Designing a minibinder against a Leptospira DUF5063 protein

The starting design is a helical minibinder of 72 residues that rests its second and third helices against a DUF5063 domain-containing protein from Leptospira. All structures and outcomes here are model predictions, and none has been checked by experiment.

Target sequence, possibly one domain of the full protein: MSIIVDSSTSHFPEIKSFVEAVRQYCKMIESIDNQKELCTFLRQVAASIAHLYTCAFDLPEISLQYKFTKVISKSGEYEKSLSSLLGSYNFYNISLAPLDLTQPELAIGALSDDLGELYSDLKSALDCFDRRELSYVEHSLWSWKFGFETHWGEHLTNALQHIHFLLFDQYV

Starting binder sequence: MKLLEKFIMKLIEELIEELKELAKKGGLTYDEAKEIFLEYNERLKKAGASDESLRLFEERFKKVVRDYGLYR

Modelled complex:
Amino acid sequence: MSIIVDSSTSHFPEIKSFVEAVRQYCKMIESIDNQKELCTFLRQVAASIAHLYTCAFDLPEISLQYKFTKVISKSGEYEKSLSSLLGSYNFYNISLAPLDLTQPELAIGALSDDLGELYSDLKSALDCFDRRELSYVEHSLWSWKFGFETHWGEHLTNALQHIHFLLFDQYV
Amino acid sequence: MKLLEKFIMKLIEELIEELKELAKKGGLTYDEAKEIFLEYNERLKKAGASDESLRLFEERFKKVVRDYGLYR
């Protein structure tokens, strides 16, 4: 990796591993218009987000010492292409409150939304990370971990569950 | 010092209750929640919150967001 060498990246191989996983996922989504075969795409996504999930647990705790930095969101940019590739396989049942066994409630999720929300959160922080200044790097690391616990982590696990069923409960 | 800590803890409680009211109404997006966190965190820092109090606030904030859910 020749693009960023700083004390955070050099001393913490777990950060390097996570950033590479983010880049791999983002490149795969950015190439969606070149995808022609759904099953191949789903296998690649499953492997990518499973790896990303593993790496996310090793992200360091970061205390923000500076004002937040504006980051441009890219949510929605690939959702139409994703939805088109997925077709009717896009939608699935999710539990709204999976830990509350007294009031089970289901909603309809969309894999294109999960993958798009994951892309938007990961990519916006990656753009911030790539500014190569310590305050931006710290903000990106914080943003990734904060989002892992409150947003994109849930989209990831919902997507992974649905992809697993598409791959192994389908006879296509 | 201890008076400041009590003030900070009261402020944290008030900010968390504000967040709960916002989340209860529905339609809170992740981008909005993130902006709210950054604003509240900055107010606590300016009020003199310790690193320990800021970590506590962040954990409570994340729990509310997880408990009530985000619109998107």

On binder helix 2, Y30, K34, F37 and L38 cover a largely aromatic target surface that includes W142, F146 and H151, while K45 hydrogen-bonds to the backbone of a target loop at L64 and Q65. On binder helix 3, E58 hydrogen-bonds to target W142, K62 forms a salt bridge with target E149, and V65 lies against target T150. The binder's tail ends in R72, paired with target D113. Each variant is made from, and compared with, the best design so far, called the reference. Substitutions always refer to the binder.

1. L38->V/E42->F/K45->R ranks higher than the start and becomes the reference. All three sit on helix 2. The smaller V38 keeps target W142 but gives up F68 and H139. F42 packs against target K67, where the glutamate had no stable partner, and R45 hydrogen-bonds to target S63 and the L64 backbone. Binder E39 also gains a salt bridge with target K67. A closer hold on the target loop may explain the gain, though no single substitution can be credited.

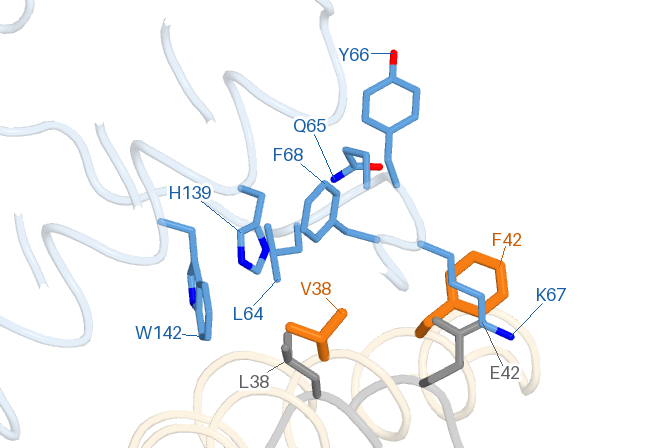
L38->V and E42->F near target L64, K67, F68 and W142, with old side chains gray, new ones orange and target residues blue. Throughout, dashed lines are the polar contacts of just the one model drawn; a bond that most other predictions lack is treated as absent in the text.

2. With R45->Y/L70->I/R72->M, predicted binding is much weaker. Y45 rests on target Q65 but loses the arginine's hydrogen bonds to the loop. In the tail, R72 had come to pair with acidic target E117 and D121, which methionine cannot do, and neither M72 nor I70 finds a lasting contact. The loss of polar contacts at both ends of the interface is a plausible cause.

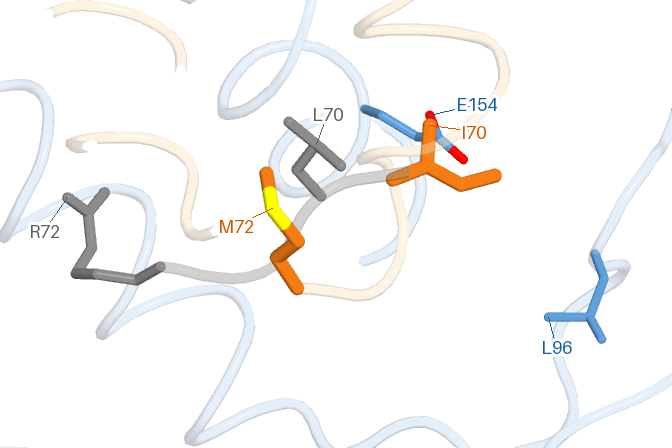
R72->M and L70->I with target L96 and E154, the old binder laid onto the new pose.

3. R45->T/L70->Q ranks far lower, and the binder shifts on the target. Threonine is probably too short to reach target S63 and L64 as arginine does. Q70 makes no stable contact, though the leucine only grazed target H151. Binder Y30 also loses its hydrogen bond to target T150, and binder R72 its salt bridge with target E117.

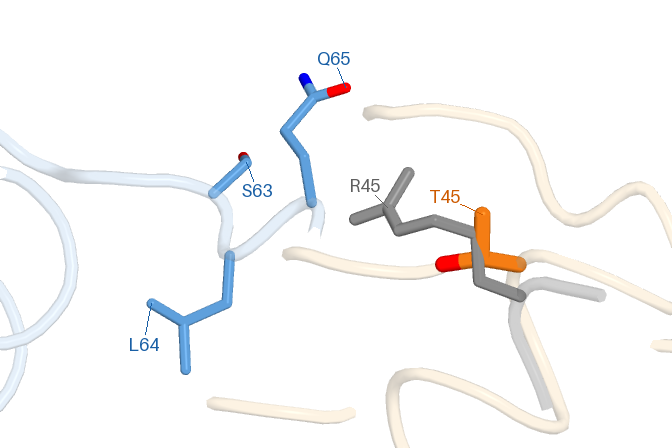
R45->T beside target S63, L64 and Q65.

4. Predicted binding falls sharply for N41->E/F42->L/L70->A. Position 41 hardly meets target L64 with either side chain. L42 loses the packing on target K67, suggesting that a broad ring suits the lysine's hydrocarbon stem better, and A70 is out of contact. Every replacement of binder L70 so far accompanies a large drop, which its faint target contact does not explain.

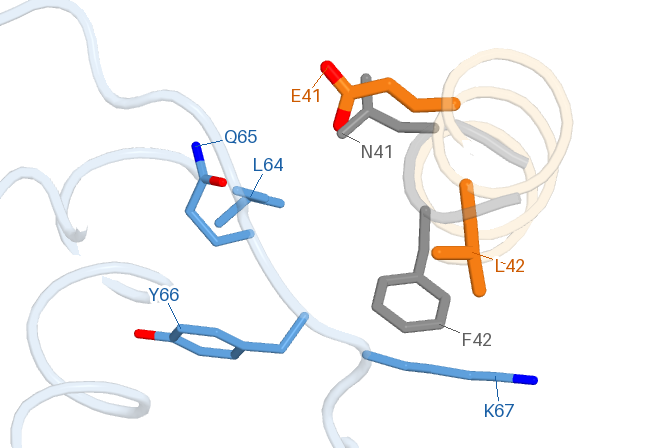
F42->L and N41->E along target L64, Q65, Y66 and K67.

5. E39->L/R66->W also ranks far below the reference. Leucine cannot keep the salt bridge from position 39 to target K67. On helix 3, R66 lay against target E149 and T150, whereas W66 hydrogen-bonds to the E149 backbone and packs on target E154. These new contacts apparently do not make up for removing charges that complement the target.

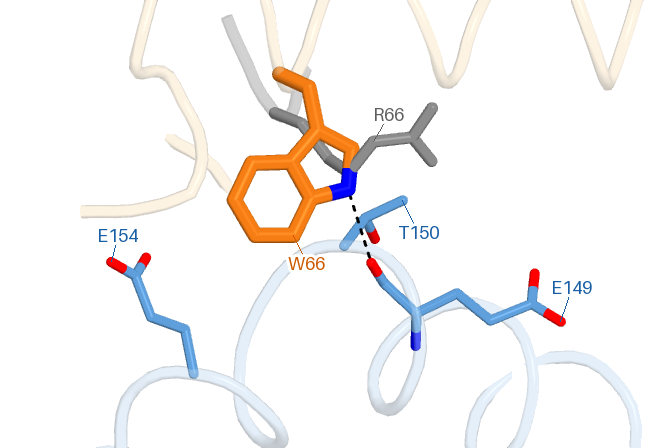
R66->W near target E149, T150 and E154.

6. For F37->A/E58->Q, predicted binding is far weaker. Q58 retains the hydrogen bond to target W142, and A37 still touches that residue, but a methyl group offers much less surface than a phenyl ring. Thinner packing is a likely cost, along with binder R66 leaving target E149 and T150.

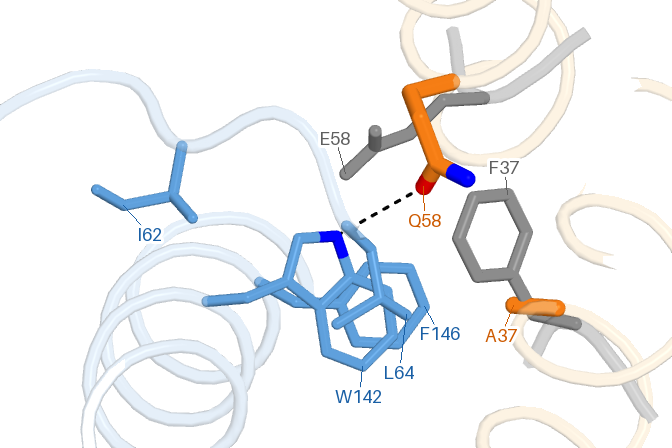
E58->Q and F37->A with target I62, L64, W142 and F146.

7. Y30->W/F37->W ranks much lower, and the model cannot place the binder with confidence. In the reference, Y30 packs on target F146 and H151 and hydrogen-bonds to T150, while F37 lies on target W142. Tryptophan may be too bulky at one or both sites, but there is no reliable structure to confirm this.

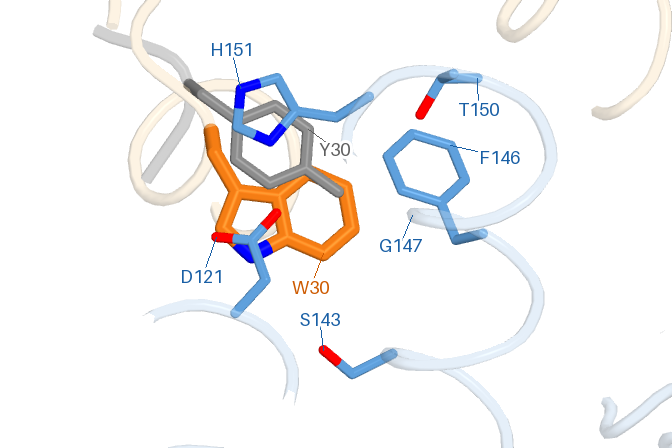
Y30->W among target D121, S143, F146, G147, T150 and H151.

8. E13->D/F37->Y ranks lower. Position 13, on helix 1, has no stable target contact before or after. Y37 keeps target W142 and adds L64, but binder V38 comes off W142 and binder Y30 trades its bond to target T150 for one to the G147 backbone. The added hydroxyl may be enough to disturb the fit of helix 2.

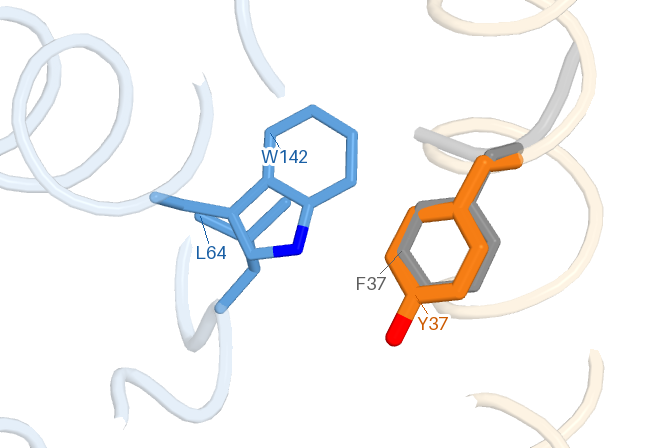
F37->Y next to target L64 and W142.

9. Y71->Q/R72->N gives stronger predicted binding and is carried forward as the new reference. In the tail, Q71 hydrogen-bonds to target H155, where the tyrosine had no steady partner. N72 exchanges the salt bridges with target E117 and D121 for a hydrogen bond to E117, and binder F37 regains target F146. Compact amides seem to suit this polar edge. A positive charge at 72 is evidently dispensable here, so charge loss alone may not explain variant 2.

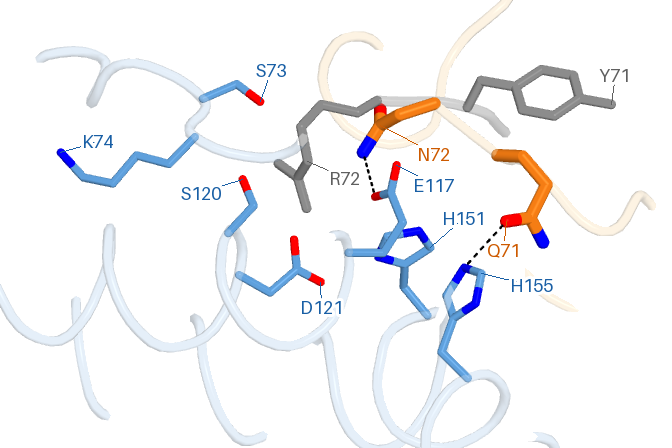
R72->N and Y71->Q near target E117, S120, D121, H151 and H155.

10. Against this reference, E39->M/K62->F/Q71->M ranks far lower and yields no dependable binding pose. The substitutions remove side chains that formed salt bridges from binder E39 to target K67 and from binder K62 to target E149, and a hydrogen bond from binder Q71 to target H155. Nonpolar replacements cannot supply these bonds, which probably matters, although their separate effects are unknown.

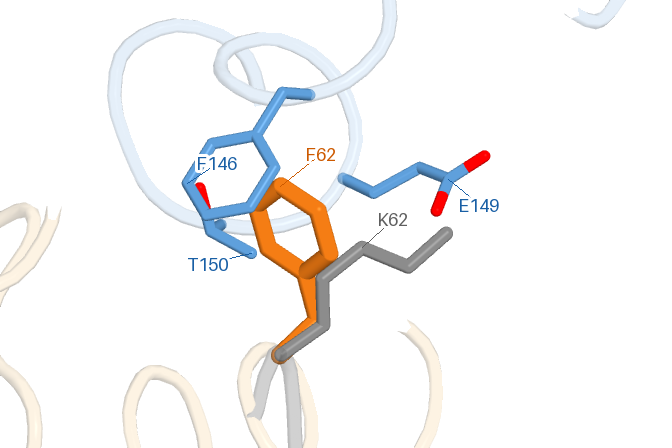
K62->F with target F146, E149 and T150, the variant laid onto the earlier design's pose.

11. Predicted binding is weaker with V38->W/R66->T/Q71->H. W38 reaches target F68 and H139, as the original leucine did, but leaves L64 and K67. T66 keeps target T150 and loses E149, while H71 gives up the bond to target H155 and only brushes H151. Binder K34 and N41 lose hydrogen bonds to target S143 and L64, perhaps because the large ring displaces helix 2.

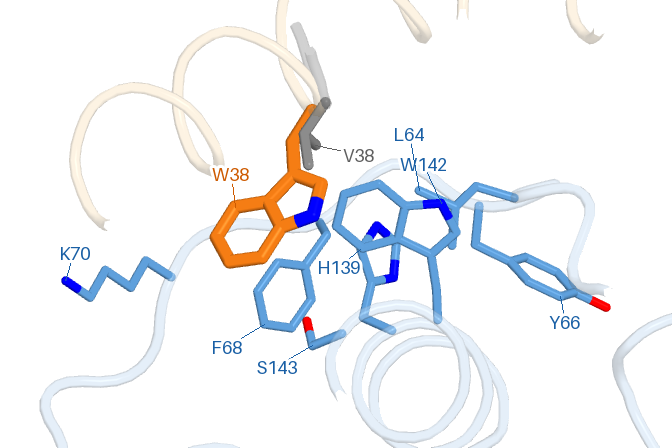
V38->W among target L64, F68, H139, W142 and S143.

12. Y30->F/F37->H/K46->D ranks below the reference. F30 still packs on target F146 and H151 but lacks the hydroxyl that bonded to T150. The smaller, more polar H37 keeps target W142 and loses F146. D46 makes a new salt bridge with target K67, which apparently does not offset the changes on the aromatic surface.

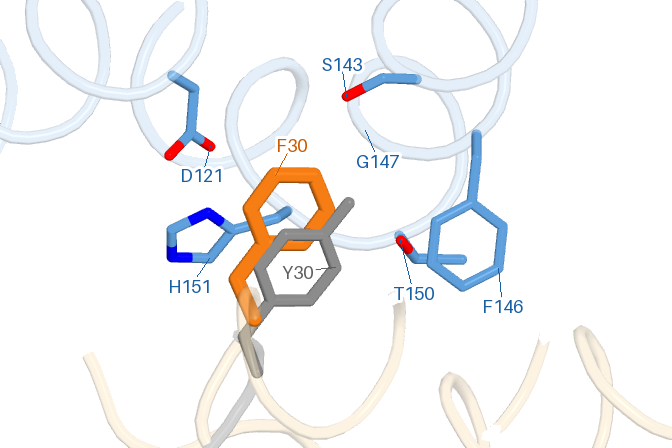
Y30->F with target D121, F146, G147, T150 and H151.

13. E35->Q/F37->N makes predicted binding much weaker. On helix 2, Q35 packs on target V71, where the glutamate lay against target K70. N37 touches target W142 but not F146, and binder Y30 moves off target T150 to bond with the S143 and G147 backbone. A small amide is probably a poor match for these aromatic rings.

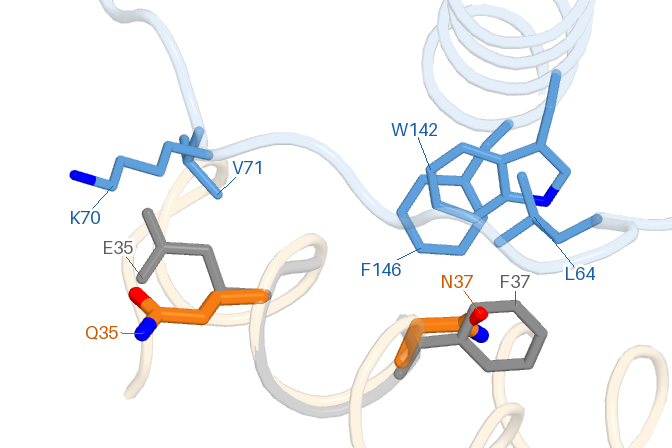
F37->N and E35->Q with target L64, K70, V71, W142 and F146.

14. A far lower rank follows E35->D/F37->H. D35 forms a salt bridge with target K70, but H37 again loses target F146 and binder Y30 leaves target T150. Variant 12 carries the same histidine and drops less, so the size of the loss depends on the accompanying substitutions.

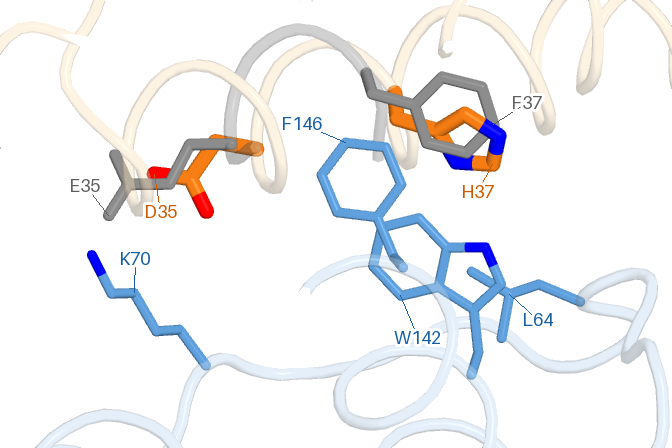
F37->H and E35->D with target L64, K70, W142 and F146.

15. Y30->H/E35->D ranks lower. H30 stays on target F146 and H151 but loses T150, possibly because it lacks tyrosine's reach. D35 again pairs with target K70, while binder V38 loses target L64 and K67. The drop is milder than in variant 14, which shares D35, suggesting that histidine is tolerated better at 30 than at 37.

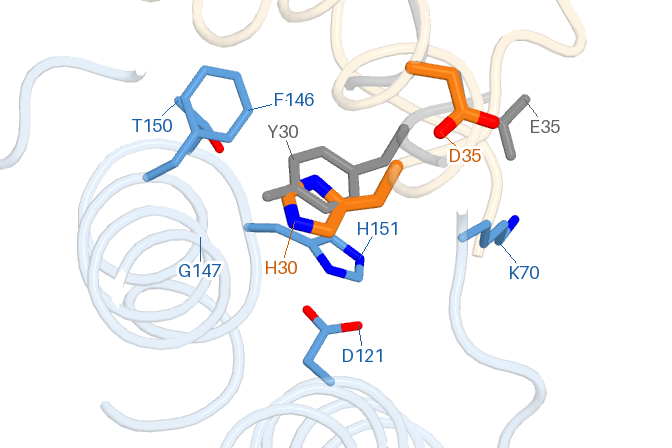
Y30->H and E35->D with target K70, F146, T150 and H151.

The best design is variant 9, which carries L38->V/E42->F/K45->R/Y71->Q/R72->N. It ranks far higher than the start, and its interface is predicted with confidence.

Final binder sequence: MKLLEKFIMKLIEELIEELKELAKKGGLTYDEAKEIFVEYNFRLRKAGASDESLRLFEERFKKVVRDYGLQN

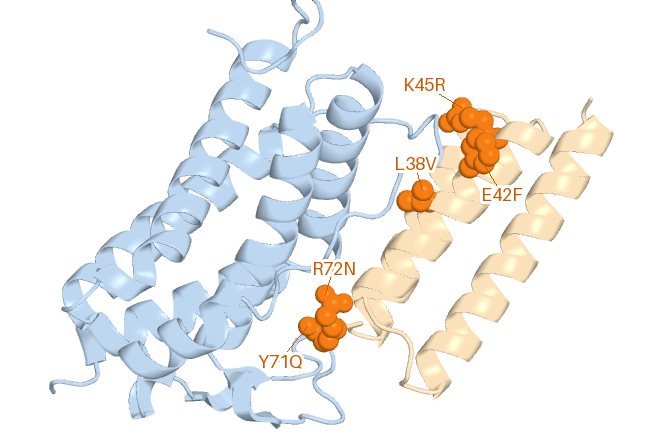
The whole final complex, with the target pale blue, the binder pale orange and side chains that differ from the start as orange spheres.

The predictions favor a binder that covers the target's aromatic surface and holds the polar groups on either side. At the center, they favor binder F37 on target W142 and F146, with a compact V38 beside it, and binder Y30 packing on target F146 and H151 while bonding to T150. Binder K34 and E58 add hydrogen bonds to target S143 and W142. Along the target loop, the preferred set is a long hydrogen-bond donor at binder 45 (arginine) for target S63 and L64, and a ring at 42 and an acid at 39 for target K67. On the other side, the predictions favor basic binder K62 and R66 near target E149, and amides at binder 71 and 72 for target H155 and E117.

They argue against replacing binder F37 or Y30, adding tryptophan on the contact face, or exchanging bonded polar side chains for nonpolar ones. Binder L70 also seems best kept, and new salt bridges from binder 35 or 46 do not rescue the variants that carry them. Because substitutions always come in groups, each single-position preference remains an inference.